# A nanobody interface on a DUF2087 domain

The binder covers a largely helical surface of a DUF2087 domain-containing protein from Actinomycetota, where hydrophobic patches lie among polar and charged side chains. All structures and binding effects described here come from calculation, not from experiment.

Target: MSTKDLQVSDVLGRFLVNGRLVSMPAKHARRRIVLDHIAGSFEPGVRYPEAQVNEILRAFHDDYAALRRYLIDGEFLSREDGVYWRSGGTVV

Starting nanobody: QVQLQESGGGLVQAGGSLRLSCAASGSTVSIINMGWYRQAPGKQREFVAISINGTPVYAGSVKGRFTISRDNAKNTVYLQMNSLEPEDTAVYYCNVMYLLARYWGQGTQVTVSA

Backbone model:
Amino acid sequence: MSTKDLQVSDVLGRFLVNGRLVSMPAKHARRRIVLDHIAGSFEPGVRYPEAQVNEILRAFHDDYAALRRYLIDGEFLSREDGVYWRSGGTVV
Amino acid sequence: QVQLQESGGGLVQAGGSLRLSCAASGSTVSIINMGWYRQAPGKQREFVAISINGTPVYAGSVKGRFTISRDNAKNTVYLQMNSLEPEDTAVYYCNVMYLLARYWGQGTQVTVSA
């Protein structure tokens, strides 16, 4: 494992329990790692209706609307007319 | 490095069933997100199903007909496809995410004849 992989693994292990988000990191760098991980559930080049986004995000946290807002605000996802797509994070 | 091996595609009549498998190897058993996507000729790749740490999520077009499951001891995800329709004809791709890196299988053809 690289040094980067160990750092990612450490952050994910602290903030995800059984794959669910137990708290949002306050530190920006850690928060982006968590959001990047969650955004990984969305494939670049695929279009998702909002209901599908909500179902995927609900697997991570009951307040999926807050998660969706974090992902939009962090530029991991983009949306237009109720349709979402992966636009950021570890995809490039 | 994660390597993926897909199997189970083929030709089936409408109303039939197929079971796809995707075995992940070359890394630890801690692969959390495993899923299936499909692409028909001339169409964009579309989401089919994902297992998020064991929690299944489905595209609306396959909900109730397809079931994703996983065998953690074998690092394998399955897609049971029932009540197949000609519109399900596509190349099906297995996808996994491991430590923010994404891995794809080569794809397996599913053809549903009328």

Residues are numbered sequentially along each chain, not by an antibody scheme. Every mutation is in the binder, and each step is compared with the reference, the best design up to that point.

## The CDR2 and CDR3 contacts

Step 1 combines Val57Arg and Leu100Tyr. Val57 in CDR2 rests on target Glu55 and Ile56, and Leu100 in CDR3 on target Val8, Asp36, His37 and Thr90. Computed binding falls sharply. No reliable complex emerges, possibly because the larger, more polar side chains fit these sites poorly.

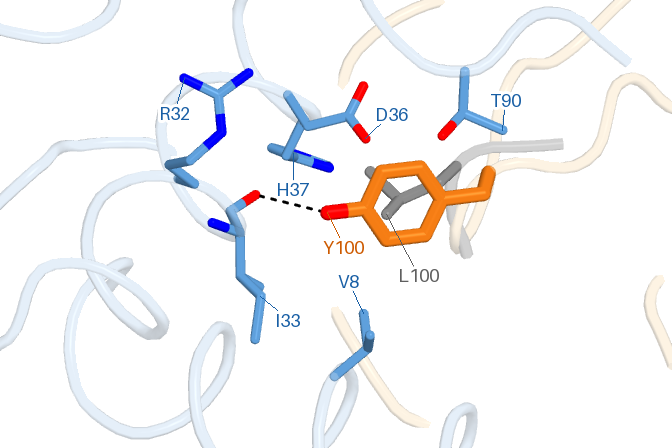
Leu100Tyr near target Val8, Asp36, His37 and Thr90, with the old side chain gray, the new one orange and target residues blue. The close-ups each come from a single predicted structure, whose polar contacts are dashed; a bond that most other predictions lack is treated as absent in the text.

Step 2 makes Val57Arg, Ala59Tyr, Met97His and Leu100Asn. Besides the two sites just described, it alters binder Ala59, which grazes target Gln52, and Met97, which lies against target His37 and Gly40. The calculation strongly disfavors the set. The binder's placement is uncertain, and no single mutation can be blamed.

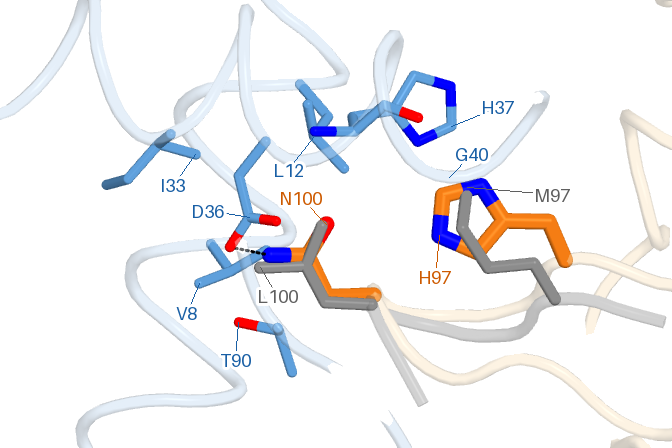
Leu100Asn and Met97His near target Val8, Asp36, His37 and Gly40.

Step 3 introduces Ile52Pro and Asn53Tyr in CDR2. Ile52 sits on the hydrophobic patch of target Ile56, Ala59 and Phe60, while Asn53 meets target Asn18 and Gly19, hydrogen-bonding to the Asn18 backbone. Computed binding goes down. No dependable pose is found; proline may distort the loop, or tyrosine may crowd its neighbors.

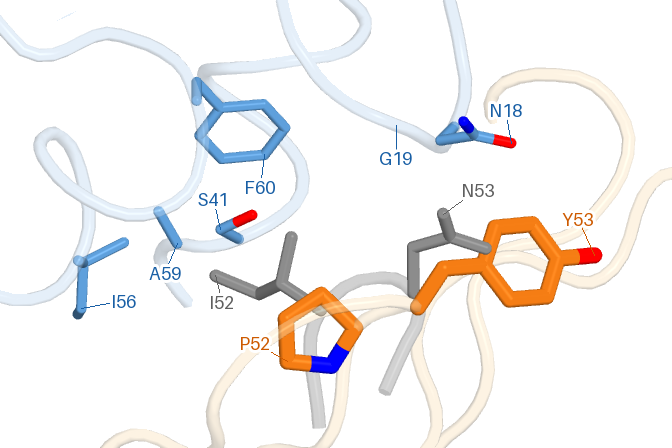
Ile52Pro and Asn53Tyr overlaid on the reference pose, near target Asn18, Gly19, Ile56 and Phe60.

In step 4, Val57Tyr and Met97Thr replace the side chains lying on target Glu55 and Ile56 and on target His37 and Gly40, respectively. The pair is heavily disfavored by the calculation. With the pose unresolved, added bulk at 57 and shorter reach at 97 are both plausible causes.

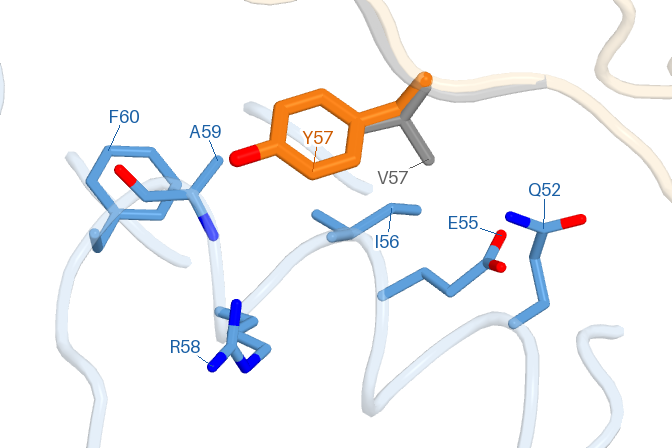
Val57Tyr overlaid on the reference pose, near target Glu55 and Ile56.

Step 5 tests Leu100Phe alone, at the site formed by target Val8, Asp36, His37 and Thr90. Predicted binding drops steeply. The complex is no longer well defined, suggesting that in this design the site accommodates leucine more readily than a rigid ring.

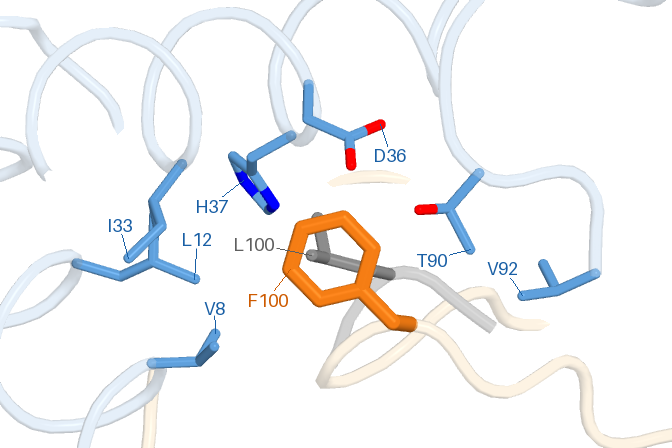
Leu100Phe near target Val8, Asp36, His37 and Thr90.

## The region around target Gly40 and Glu43

Step 6 pairs Val57Ser, at the contact with target Glu55 and Ile56, with Arg102His. Arg102 in CDR3 forms a salt bridge with target Glu43 and hydrogen-bonds to the target Gly40 backbone, but lies near the like-charged target Arg86. The calculation disfavors the pair and yields no trustworthy pose. Lost packing at 57 or lost charge pairing at 102 could be responsible.

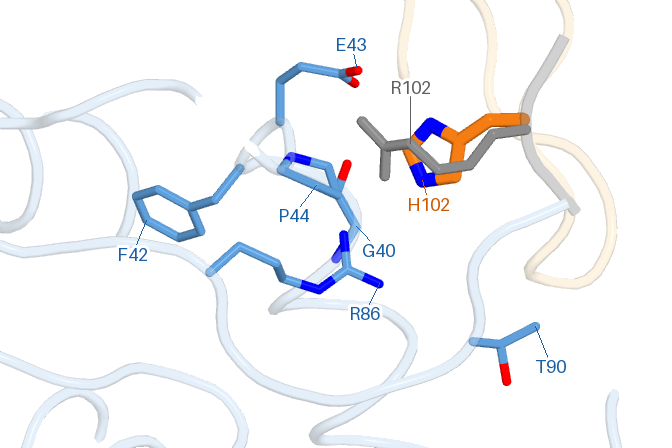
Arg102His near target Gly40, Glu43 and Arg86.

Step 7 makes Ile32Trp, Asn33Gln, Thr55Arg and Arg102Asn. In CDR1, Ile32 has no consistent partner, and Asn33 only brushes target His37, Ser41 and Phe60. Thr55 rests on target Ala59, and Arg102 pairs with target Glu43. Computed binding goes up, and this variant becomes the reference.

Trp32 now lies against target Leu12 and His37, and Gln33 hydrogen-bonds to target Ser41. Arg55 bonds to the backbone of target Asn18, Gly19 and Ala59, despite the positive target Arg20 nearby. Asn102 gives up the salt bridge but removes the repulsion with target Arg86, and binder Ile52 loses target Ile56. The gains apparently outweigh the losses, though their individual shares are unknown.

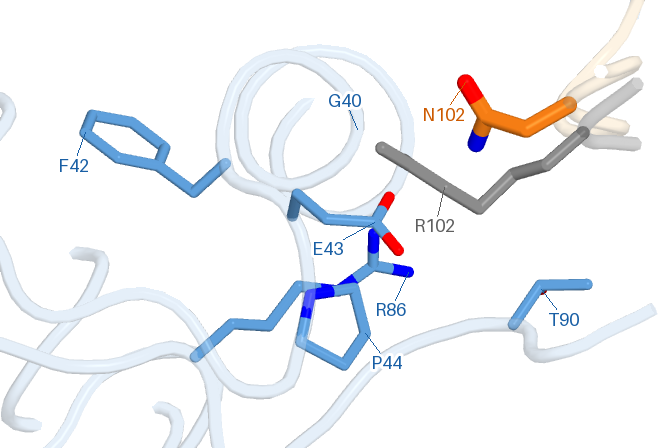
Arg102Asn near target Gly40, Glu43 and Arg86.

Step 8 combines Ala59Lys, Leu99Tyr, Leu100Tyr and Ala101Val. The two binder alanines lightly touch target Gln52 and Val92, respectively. Leu99 contacts target Asp5 and Ser9, and Leu100 keeps its site by target Val8 and His37. The result is a large fall in computed binding. No pose is convincing, perhaps because the added bulk crowds CDR3.

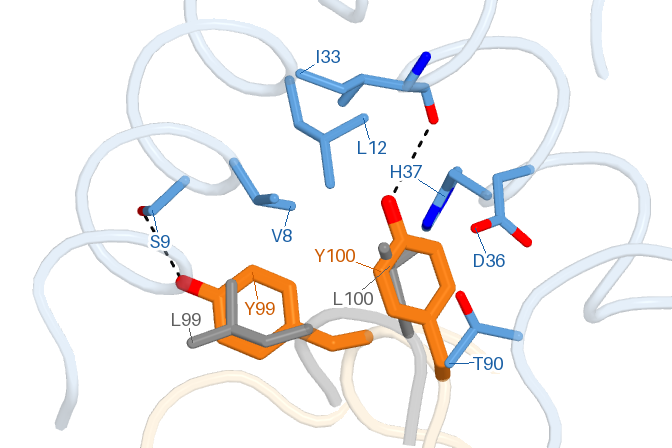
Leu100Tyr and Leu99Tyr near target Val8, Ser9, Asp36 and His37.

Step 9 changes only the residue lying on target His37 and Gly40, through Met97Arg. The calculation strongly favors it, and it joins the reference. Arg97 hydrogen-bonds to the target Gly40 backbone and forms a salt bridge with target Glu43. It probably succeeds by restoring the interactions Arg102 once made, without a close approach to target Arg86. Elsewhere, binder Ile52 regains target Ile56, Trp32 trades target Leu12 for Gly40, and Asn53 loses target Asn18.

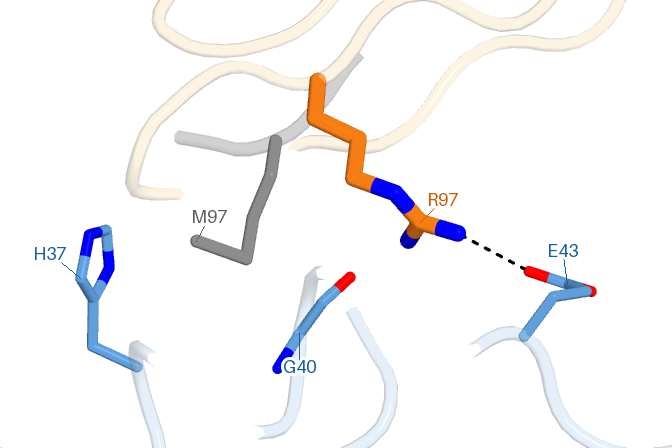
Met97Arg near target His37, Gly40 and Glu43.

## CDR2 and the patch around target Ile56

Step 10 applies Val57Gln, over target Glu55 and Ile56, and Asn102Asp, at a residue now touching target Val92. Computed binding declines markedly. The pose is uncertain, but glutamine may cover the hydrophobic surface poorly, and aspartate could be repelled by target Glu43.

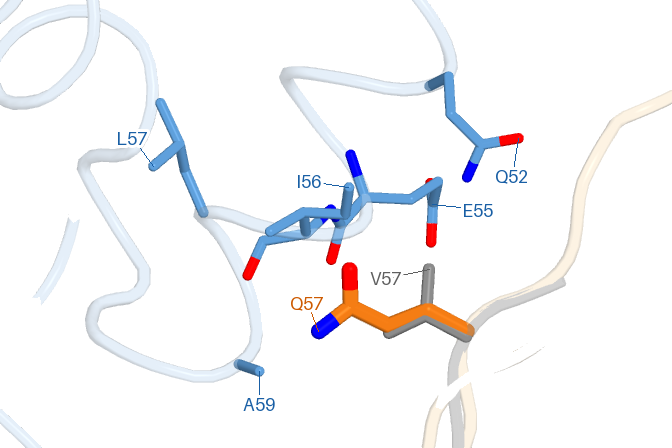
Val57Gln overlaid on the reference pose, near target Glu55 and Ile56.

Step 11, Ile52Val, removes a methyl group from the side chain on target Ile56, Ala59 and Phe60. This is disfavored by the calculation. Val52 keeps target Ala59 and Phe60 but no longer reaches Ile56, which binder Ile50 contacts instead. Binder Tyr58 also loses its backbone hydrogen bond to target Gln52. Valine seems too short to fill the patch.

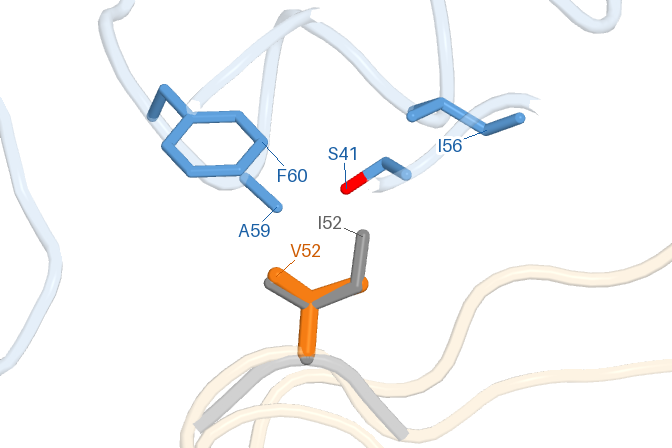
Ile52Val near target Ile56, Ala59 and Phe60.

Step 12, Ile52Leu, places an isomer on the same patch. Computed binding goes down by a wide margin. Leu52 also misses target Ile56. Binder Trp32 loses target Gly40 and Leu99 loses target Ser9, although Asn53 recovers its bond to target Asn18. Branching evidently matters as well as size, but the contacts do not clearly explain why leucine fares worse than valine.

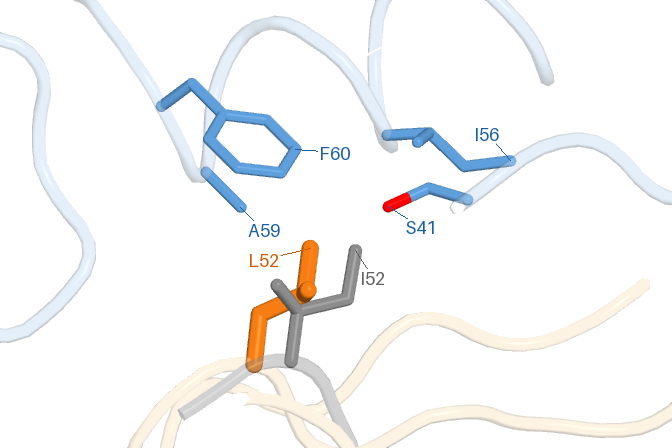
Ile52Leu near target Ile56, Ala59 and Phe60.

## CDR1 and the tip of CDR3

Step 13 makes Trp32Ser, Gln33Tyr, Asn53Gln and Val57Met. Trp32 covers target His37 and Gly40, Gln33 bonds to target Ser41, Asn53 touches target Gly19, and Val57 remains on target Glu55 and Ile56. The calculation weighs heavily against this set. No reliable arrangement results, plausibly because both loops are disturbed at once.

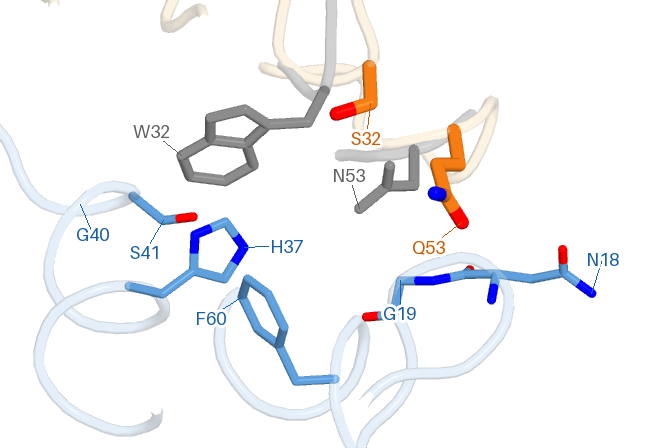
Asn53Gln and Trp32Ser overlaid on the reference pose, near target Gly19, His37 and Gly40.

Step 14 combines Tyr98Lys and Leu100Phe. Tyr98 has no stable target contact, and Leu100 by now lies against target Met1 and Asp5. Computed binding rises, and both mutations enter the reference. Phe100 keeps those partners and adds target Val8, while Lys98 makes no lasting contact. The contrast with step 5 suggests that position 100 has moved to a setting with room for a ring, although an indirect effect of Lys98 cannot be excluded.

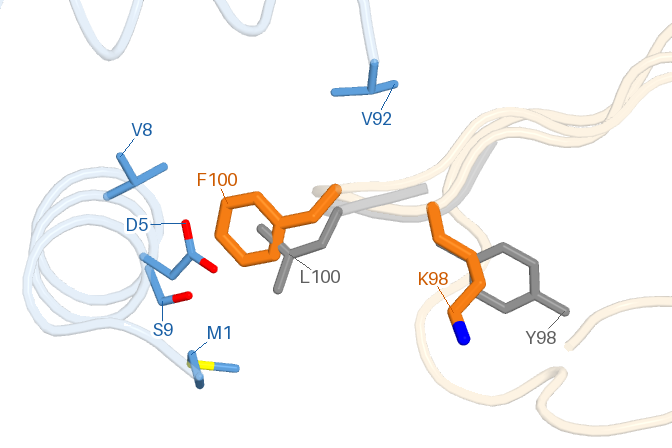
Leu100Phe and Tyr98Lys near target Met1, Asp5 and Val8.

Step 15 introduces Trp32Ile and Asn102Lys. Trp32 spans target His37, Gly40 and Ser41, whereas Asn102 only skims target Glu43 and Val92. Computed binding is essentially unchanged, and the reference stays. Ile32 retains just a slight contact with target His37, and binder Ile52 loses target Ile56. Arg97 shifts its backbone bond from target Gly40 to His37. Lys102 forms a salt bridge with target Glu43, close to target Arg86, which may offset the lost packing.

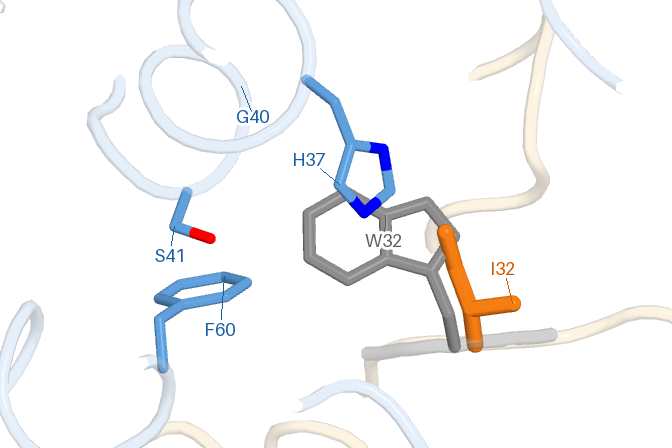
Trp32Ile near target His37, Gly40 and Ser41.

Step 16 makes Trp32Tyr, at the same CDR1 site, and Ala101Tyr, at a residue grazing target Val92. The pair is strongly disfavored by the calculation. Tyr32 contacts only target His37, Tyr101 gains no partner, and binder Ile52 again loses target Ile56. Packing is lost with no new salt bridge in return, though this may not account for so large a fall.

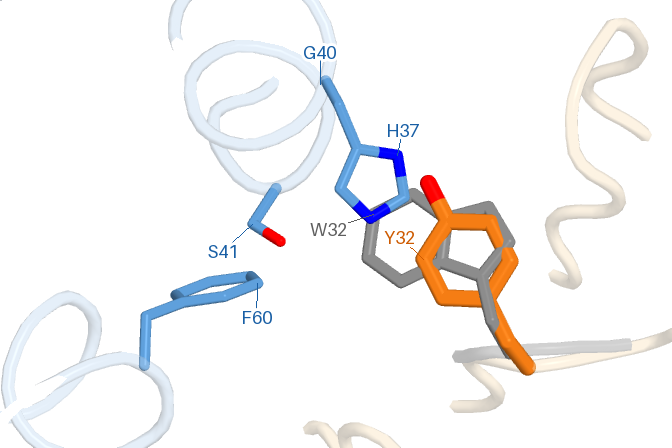
Trp32Tyr near target His37, Gly40 and Ser41.

## The interface as a whole

The best design is that of step 14, carrying Ile32Trp, Asn33Gln, Thr55Arg, Met97Arg, Tyr98Lys, Leu100Phe and Arg102Asn. Its complex is confidently predicted, and its computed binding is far above that of the starting nanobody.

Final nanobody: QVQLQESGGGLVQAGGSLRLSCAASGSTVSIWQMGWYRQAPGKQREFVAISINGRPVYAGSVKGRFTISRDNAKNTVYLQMNSLEPEDTAVYYCNVRKLFANYWGQGTQVTVSA

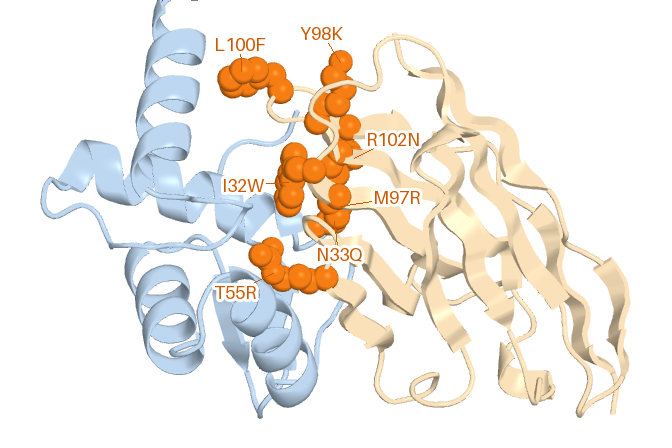
The final complex, with the target pale blue, the binder pale orange and side chains that differ from the start as orange spheres.

The predictions most clearly favor arginine at binder position 97, reaching target Glu43 and the Gly40 backbone, and isoleucine at 52, fitting target Ile56, Ala59 and Phe60. Trp32 over target His37, Gln33 bonded to target Ser41 and Arg55 against the target Asn18 backbone are favored as a group, together with Asn102. Leu99 and Phe100 supply hydrophobic cover for the target's N-terminal region. Framework residues Tyr37, Phe47 and Trp104, never varied, complete the interface around target Glu43, Val46 and Tyr48.

The predictions argue against valine or leucine at binder position 52. They also suggest keeping Val57 on target Glu55 and Ile56, since every variant replacing it is disfavored, although none changes it alone. An aromatic ring at 100 calls for caution, as phenylalanine is favored only with Lys98 and the earlier mutations in place.